# An antibody Fv against an EFTu/EF1A C-terminal domain protein

The target is a translation elongation factor EFTu/EF1A C-terminal domain-containing protein from Bacteroidota.

Target sequence: MEKLFKIKAEIKVDEKSVRTWPIKNGYRPGFNFINESQTSGSIKLLEKDSLKPGDLGRVEISFVSDALLGKIDFGTEFKFYEGRNEIGKGKVLQILGWLEHCNL

Starting Fv, numbered sequentially along each chain: VH: QVQLQQSGAELVRPGTSVKISCKASGYSIIMDGIGWVKQRPGHGLEWIGDIYHGSGEANYNEKFKGKATLTADTSSSTAYMQLSSLTSEDSAVYFCATENEAGEYWGQGTTLTVSS VL: DIQMTQSSSSFSVSLGDRTTITCKASEDIKKFLAWFQQKPGNAPRLLISGADRLSTGVPSRFSGSGSGKDYTLSITSLQTEDVATYYCQQLYSDTSTFGGGTKLEIK

In silico complex, binder last:
Amino acid sequence: MEKLFKIKAEIKVDEKSVRTWPIKNGYRPGFNFINESQTSGSIKLLEKDSLKPGDLGRVEISFVSDALLGKIDFGTEFKFYEGRNEIGKGKVLQILGWLEHCNL
Amino acid sequence: QVQLQQSGAELVRPGTSVKISCKASGYSIIMDGIGWVKQRPGHGLEWIGDIYHGSGEANYNEKFKGKATLTADTSSSTAYMQLSSLTSEDSAVYFCATENEAGEYWGQGTTLTVSS
Amino acid sequence: DIQMTQSSSSFSVSLGDRTTITCKASEDIKKFLAWFQQKPGNAPRLLISGADRLSTGVPSRFSGSGSGKDYTLSITSLQTEDVATYYCQQLYSDTSTFGGGTKLEIK
Repeated sequence: MEKLFKIKAEIKVDEKSVRTWPIKNGYRPGFNFINESQTSGSIKLLEKDSLKPGDLGRVEISFVSDALLGKIDFGTEFKFYEGRNEIGKGKVLQILGWLEHCNL
Repeated sequence: QVQLQQSGAELVRPGTSVKISCKASGYSIIMDGIGWVKQRPGHGLEWIGDIYHGSGEANYNEKFKGKATLTADTSSSTAYMQLSSLTSEDSAVYFCATENEAGEYWGQGTTLTVSS
Repeated sequence: DIQMTQSSSSFSVSLGDRTTITCKASEDIKKFLAWFQQKPGNAPRLLISGADRLSTGVPSRFSGSGSGKDYTLSITSLQTEDVATYYCQQLYSDTSTFGGGTKLEIK
């Protein structure tokens, strides 16, 4: 059992991103929250089965560290990246907390 | 330079299982997906599924659920596809592929022959 | 699943000619279409993404166009190295699908 820091967010995939396969569950980009270093997090899609360039979608994001706990809140904006390439932007909708995660 | 090296050709009997590997080198693929494609002569190309190497989460073409199982080992930068309950319909060349900011890269292919 | 149809299975063309390969989707795929080149014994090579975006390192004699259900790959001034089979792929739906392929041969 490991703990994960979980949030809900809405993300928008950049329409001009280089062709990538649609974003699906388990996508793990780097997230840059305002005035913070990049943090890797895993995306779970809440409404759609995939997100393509230009799509807007609600997601759950899981981080393996509690580094963001207390530093972000409802309405915090962020960008997400593959390396140095910005793939999209998002906004925090809910802080779910630092929670135990059980992989089956 | 990114390279995807697949395991060698396999000759197997019907009803058995096989596990094909795809090892990435020259680059970290933690954030990128590894996709798998089947090619049979006369049947073109079929997308099997993909797996995010870092999270280990897989997404499948419904046609291949129960047939293919995708896994990944981050420490060795290797993705795996296991094919189960093999029939002659599974005889094909199987490719792995990945995409990053620099381009799209494909393994050399793995020929699977299921012979009764 | 979205069906991708390449109506011509093969063409014979002359060097230097312009040729086009068509791909029809069973429903609107909103330009989420890629074109691939495959030579015997090799893996597919990405040529075009997003219906019309040329992949890095692909010669400018290749171009893509189309929208909705109807898409076209164009090759101007055909070269010997362009002899290959060409596939389209839709990336619009969760289950990606490919066309059946169009083989180009030199006359």

All structures and outcomes here are predictions from a structural model, plausible but unverified by measurement.

## CDR-H2 and CDR-H3

For VH tyrosine 52 to leucine, the predicted binding call is a large loss against the starting design. The tyrosine lies along target Lys24 to Tyr27 and hydrogen-bonds to the Lys24 backbone. Leucine offers neither a flat ring nor a hydroxyl, and the mutant has no reliable pose.

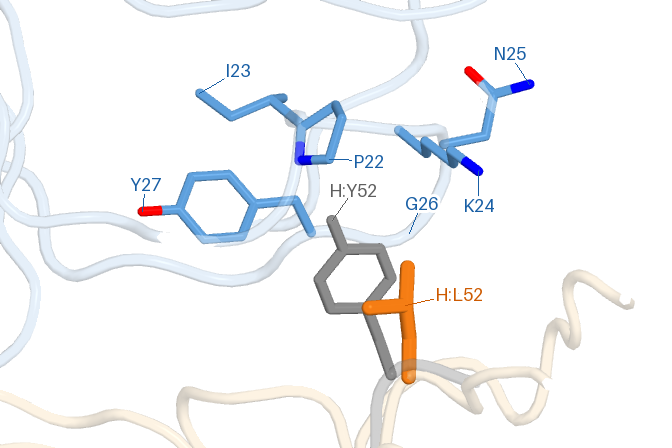
VH tyrosine 52 to leucine beside target Pro22 to Tyr27, with the old side chain gray, the new one orange and the target blue. Throughout, dashed lines are the polar contacts of just the one model drawn; the text goes by what most predictions agree on, which may be fewer bonds.

Judged against the incumbent, still the starting design, the VH alanine 102 to glycine mutant has a firmer predicted hold. The alanine has no steady contact, and glycine only grazes target Val18. Next door, VH Glu101 gains packing and a backbone hydrogen bond with target Glu82, while VH Tyr52 and Ser55 lose their bonds to the target backbone. A more flexible CDR-H3 may settle better. This mutant becomes the incumbent.

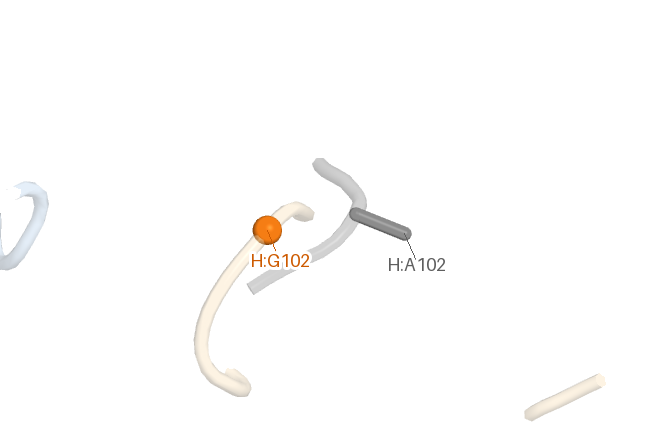
VH alanine 102 to glycine, with no target residue near enough to draw.

Consider VH aspartate 50 to asparagine: predicted affinity falls sharply. The aspartate forms a salt bridge with target Lys24. Asparagine keeps the shape without the charge and yields no dependable complex, so the charge probably matters.

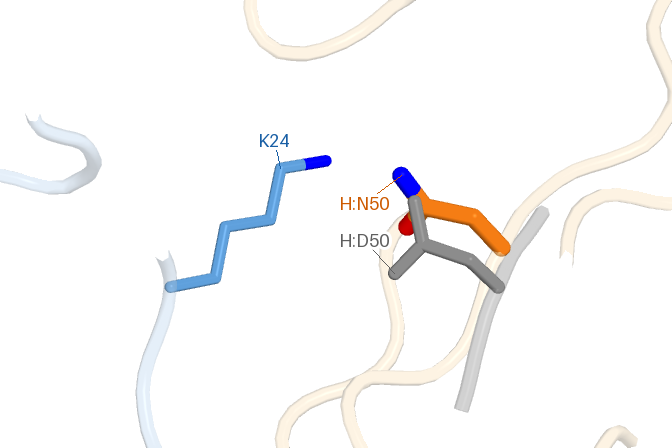
VH aspartate 50 to asparagine, laid onto the earlier design's pose beside target Lys24.

## The VL contacts

There is reason to expect that VL leucine 91 to isoleucine makes binding much weaker. This CDR-L3 leucine only brushes target Thr20, Trp21, Pro22 and Lys52, yet the mutant cannot be placed with confidence. Such light contacts do not explain the loss, though branching nearer the backbone might disturb the loop.

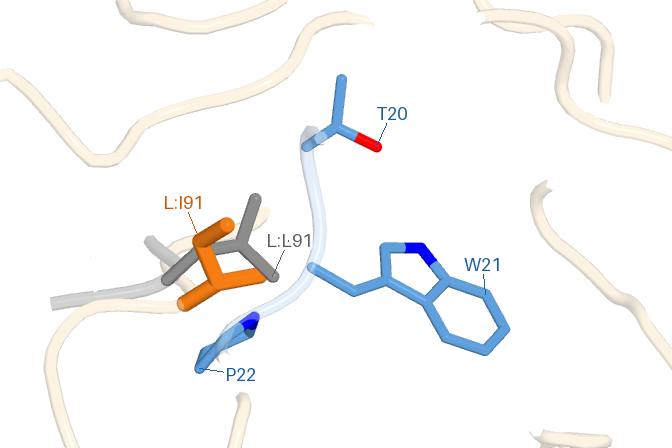
VL leucine 91 to isoleucine near target Thr20, Trp21 and Pro22.

The computed outcome for VL phenylalanine 32 to alanine, relative to the incumbent, is a large loss. The CDR-L1 ring rests against target Lys52 and Pro53, whose hydrocarbon portions suit an aromatic partner. A methyl group presumably cannot cover them, and no clear pose emerges.

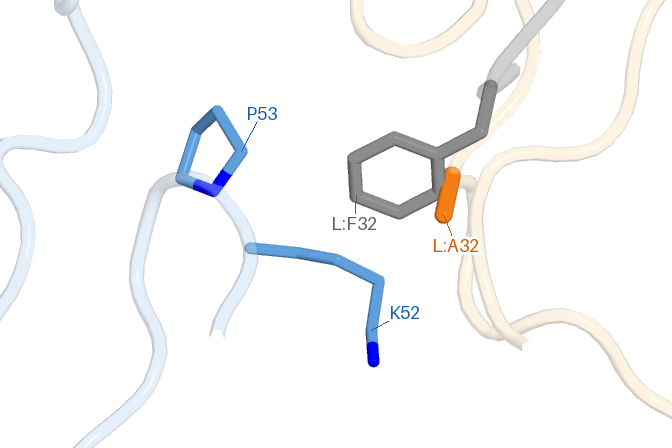
VL phenylalanine 32 to alanine beside target Lys52 and Pro53.

The VL serine 49 to leucine mutant looks, in the model, like a far worse binder than the incumbent. This framework serine sits against target Thr20. The mutant's placement is uncertain, but leucine may simply be too bulky here.

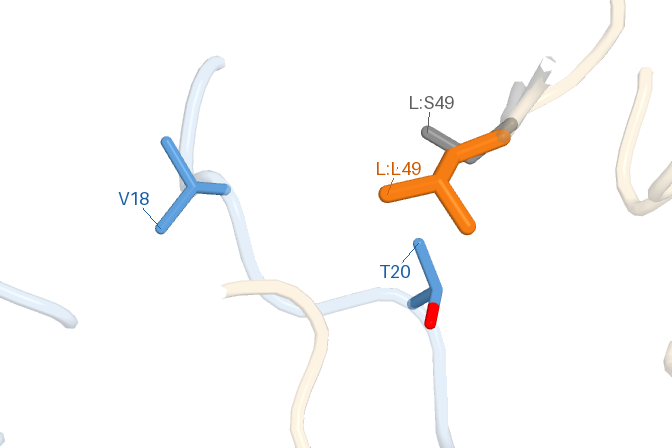
VL serine 49 to leucine, laid onto the earlier design's pose near target Val18 and Thr20.

For VL phenylalanine 32 to threonine, the predicted call is a loss. It is milder than with alanine, though again without a trustworthy pose. Neither small residue seems able to replace the ring against target Lys52 and Pro53.

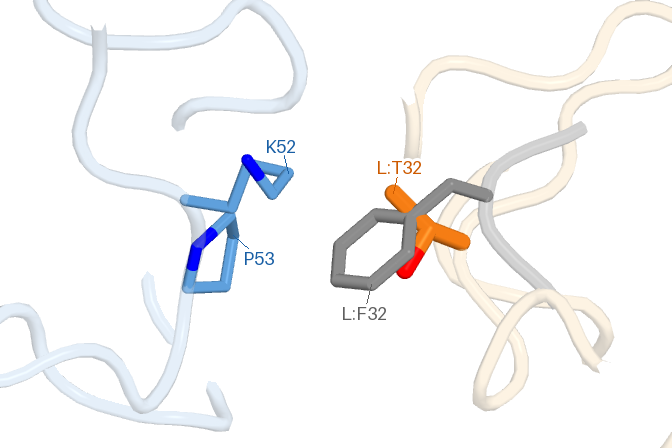
VL phenylalanine 32 to threonine beside target Lys52 and Pro53.

## VH along target Trp21 to Tyr27

When VH tyrosine 52 to leucine is tried in the Gly102 incumbent, the predicted hold is far looser. Here the tyrosine hydrogen-bonds to target Arg19 and lies against Lys24, Gly26 and Tyr27. Leucine again leaves the pose unresolved, suggesting that both backgrounds depend on this side chain.

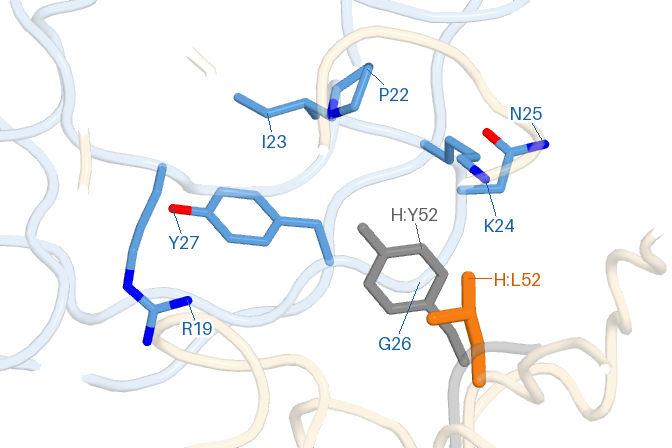
VH tyrosine 52 to leucine near target Arg19 and Pro22 to Tyr27.

Take VH glycine 35 to aspartate: predicted affinity is lowered. This CDR-H1 glycine just reaches target Trp21. The mutant has no settled pose, perhaps because a carboxylate adds bulk and charge beside the indole.

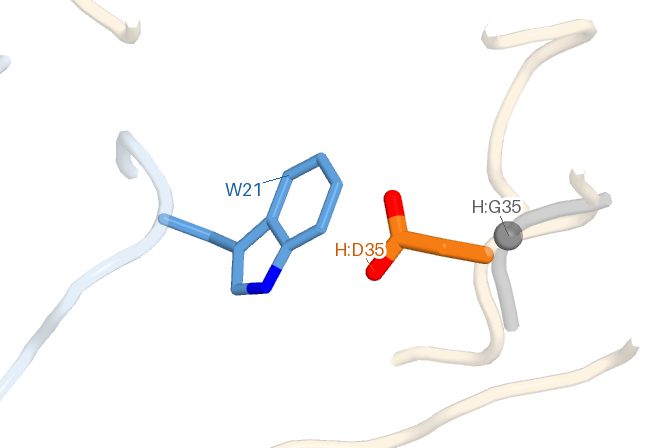
VH glycine 35 to aspartate near target Trp21.

VH serine 55 to leucine is expected to make binding neither stronger nor weaker. The serine skims target Asn25 and Gly26. Leucine packs against both and reaches Ser42, while VH Glu57 gains a hydrogen bond to target Asn25. This polar patch apparently tolerates a hydrophobic side chain without rewarding it, and the incumbent stays.

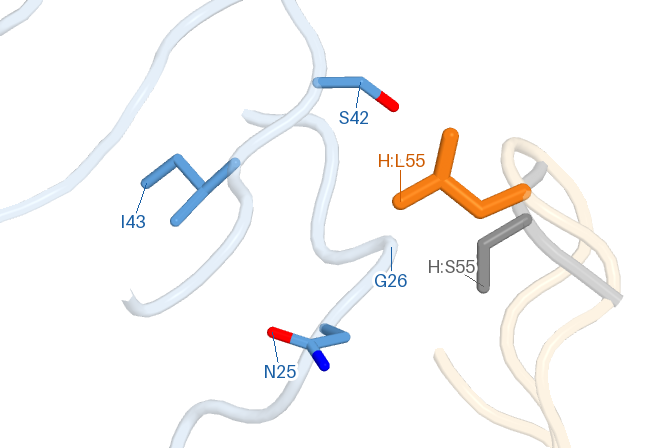
VH serine 55 to leucine near target Asn25, Gly26, Ser42 and Ile43.

The modelled outcome for VH aspartate 50 to glycine is a large loss against the incumbent. Nothing remains at this position to pair with target Lys24, and the docking is uncertain. Together with the asparagine mutant, this points to a need for the salt bridge.

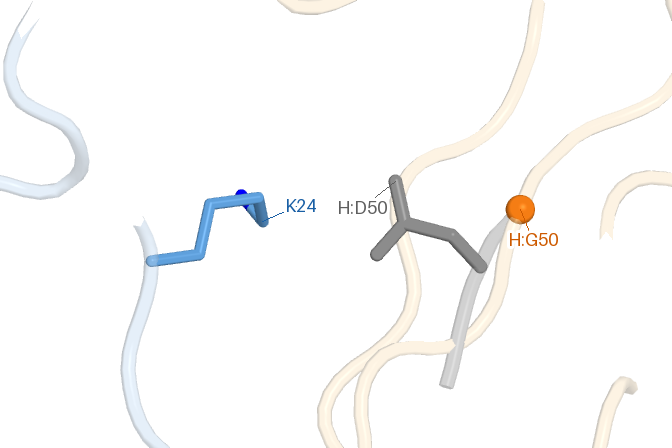
VH aspartate 50 to glycine beside target Lys24.

## CDR-L3 and CDR-H2

The VL serine 96 to phenylalanine mutant looks like a better binder in the prediction. The serine has no lasting contact, whereas the ring packs against target Pro22, a favorable pairing for an aromatic. VH Trp47 and Glu104 also come to rest against target Trp21, suggesting a snugger fit around both target rings. This mutant is the new incumbent.

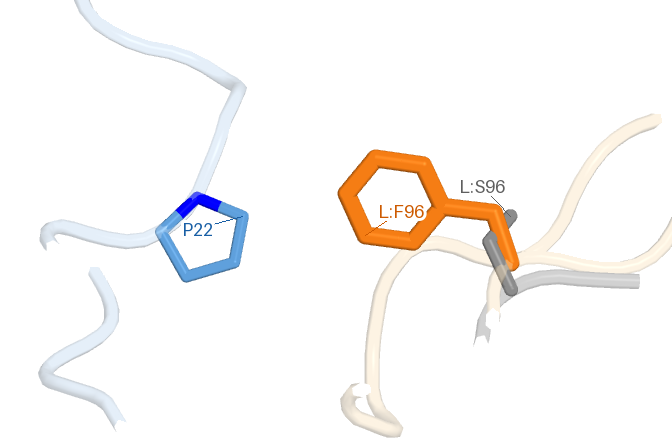
VL serine 96 to phenylalanine beside target Pro22.

For VH tyrosine 52 to phenylalanine, the computed call is a loss. The ring still covers target Lys24, Gly26 and Tyr27, but the hydrogen bond to Arg19 goes with the hydroxyl. Since leucine costs more, ring and hydroxyl probably both contribute.

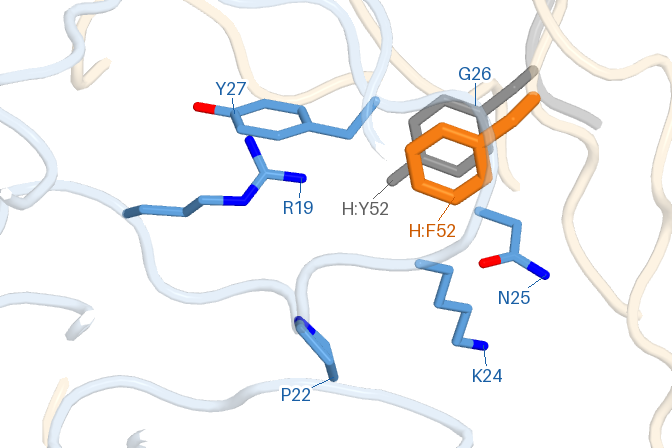
VH tyrosine 52 to phenylalanine near target Arg19, Pro22 and Lys24 to Tyr27.

Judged against the incumbent, the VH tyrosine 52 to histidine mutant has a looser predicted hold. Histidine touches target Gly26 and Tyr27 and hydrogen-bonds to their backbone, but gives up the Arg19 bond and the Lys24 packing. VH Ile30 also loses contact with target Arg28. The new bonds apparently do not make up for the shorter reach.

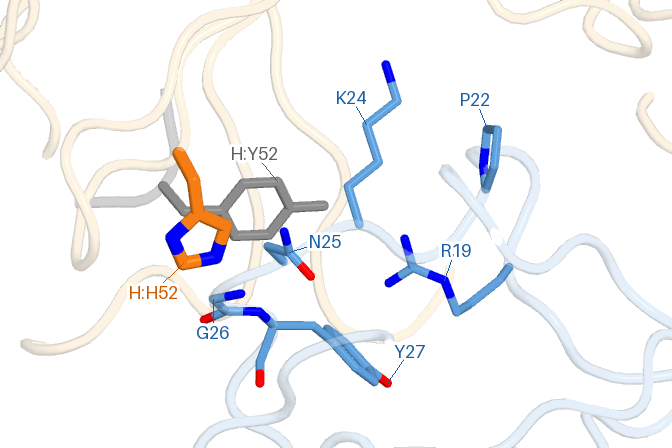
VH tyrosine 52 to histidine near target Arg19, Pro22 and Lys24 to Tyr27.

Consider VH glycine 54 to asparagine: predicted affinity is raised. Glycine has no consistent contact, while asparagine hydrogen-bonds to the target Gly26 backbone and packs against Gly26 and Arg28. An amide suits exposed loop backbone, though the gain may also reflect wider shifts. VL Arg53 picks up target Val18 and the Arg19 backbone, and VL Leu91 settles against target Thr20. Meanwhile VH Glu99 loses a hydrogen bond to target Thr20, and VH Glu104 its packing on target Trp21. The edit is carried forward.

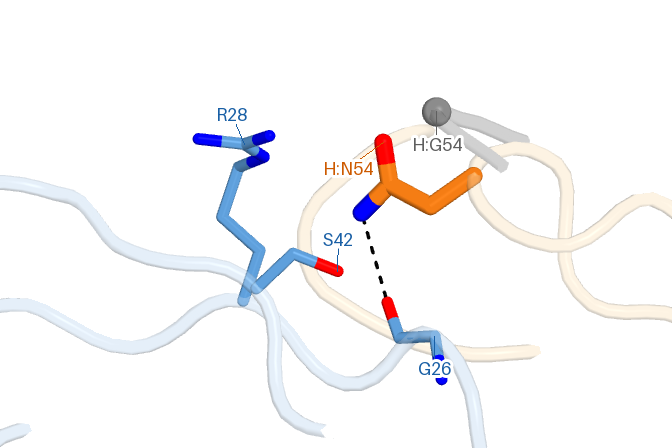
VH glycine 54 to asparagine near target Gly26, Arg28 and Ser42.

## Along CDR-H3

There is reason to expect that VH asparagine 100 to leucine weakens binding. Either side chain only grazes target Glu82. VH Glu99 regains its bond to target Thr20, but the newly acquired contacts of VL Arg53 and Leu91 disappear, so the cost is probably indirect.

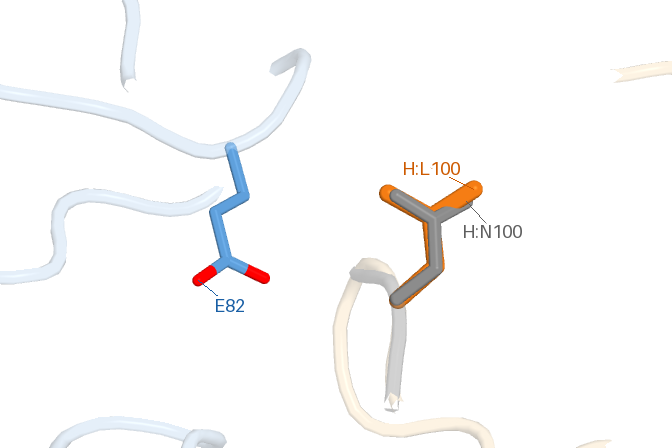
VH asparagine 100 to leucine near target Glu82.

The predicted outcome for VH glutamate 99 to alanine is a large loss against the incumbent. The glutamate runs along target Arg19, Thr20 and Trp21, hydrogen-bonding to the backbone of the last two. Alanine has neither the length nor the carboxylate, which likely explains why no convincing pose is found.

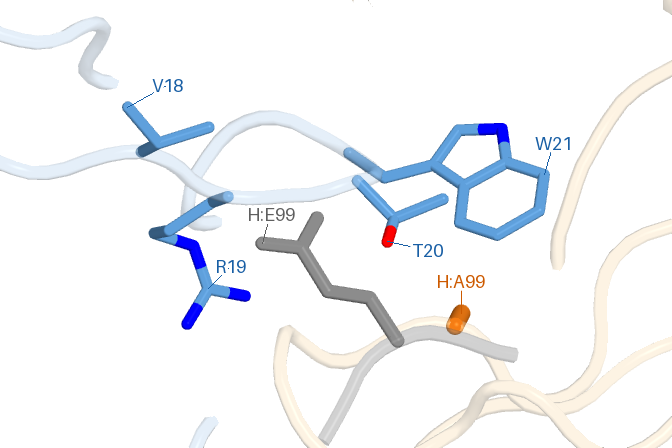
VH glutamate 99 to alanine beside target Val18 to Trp21.

The VH glutamate 101 to serine mutant looks like a much worse binder in the model. The glutamate packs against target Glu82 and Gly83, and its backbone hydrogen-bonds to Glu82. Serine could in principle keep that bond, yet its pose is unreliable, hinting that the longer side chain is what is missed.

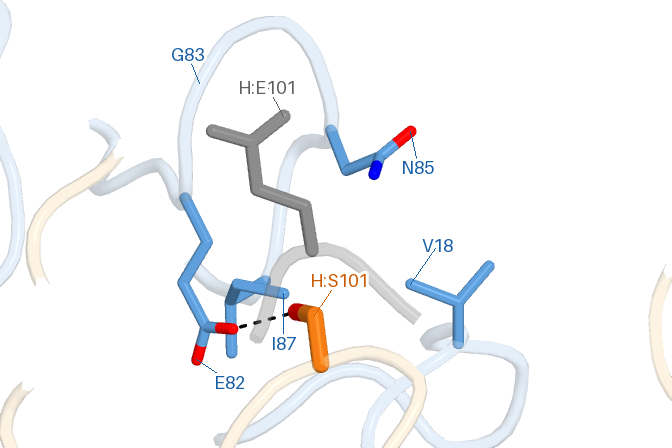
VH glutamate 101 to serine near target Val18, Glu82, Gly83, Asn85 and Ile87.

## What the target wants from a binder

The best design combines VH alanine 102 to glycine, VL serine 96 to phenylalanine and VH glycine 54 to asparagine. It has a confidently modelled interface and is predicted to bind far better than the start.

Final Fv: VH: QVQLQQSGAELVRPGTSVKISCKASGYSIIMDGIGWVKQRPGHGLEWIGDIYHNSGEANYNEKFKGKATLTADTSSSTAYMQLSSLTSEDSAVYFCATENEGGEYWGQGTTLTVSS VL: DIQMTQSSSSFSVSLGDRTTITCKASEDIKKFLAWFQQKPGNAPRLLISGADRLSTGVPSRFSGSGSGKDYTLSITSLQTEDVATYYCQQLYSDTFTFGGGTKLEIK

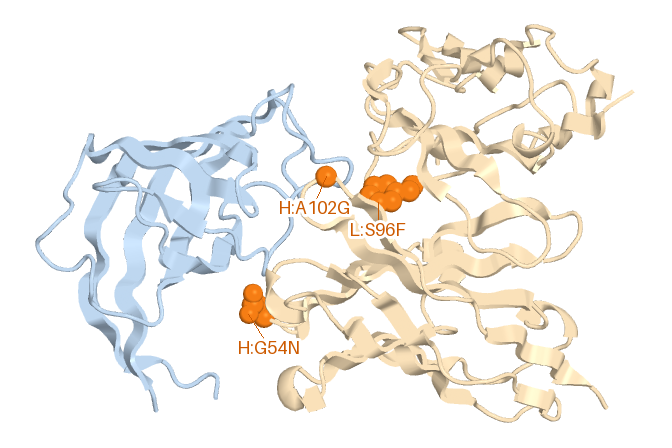
The final complex, with the target pale blue, the Fv pale orange and the side chains that differ from the start as orange spheres.

The predictions favor a binder that grips the target loop from Arg19 to Arg28. They favor aspartate at VH 50 to pair with target Lys24, glutamate at VH 99 to bond to the Thr20 and Trp21 backbone, and asparagine at VH 54 for the Gly26 backbone. Tyrosine at VH 52, lying across target Lys24 to Tyr27, beats every replacement tried, although in the final model target Arg19 pairs with VH Asp32 instead.

They also favor aromatic rings against the target's prolines, with VL Phe96 on Pro22 and VL Phe32 on Pro53 and neighboring Lys52. In CDR-H3, near target Glu82, they prefer Asn100, Glu101 and a flexible Gly102.

The changes to avoid, on these predictions, are neutralizing VH 50, shortening the VH 99 and 101 glutamates, shrinking the aromatic contacts and swapping VL Leu91 for isoleucine. VH Gly35 and VL Ser49, beside target Trp21 and Thr20, appear best left small, and extra hydrophobic bulk at VH 55 brings no predicted benefit.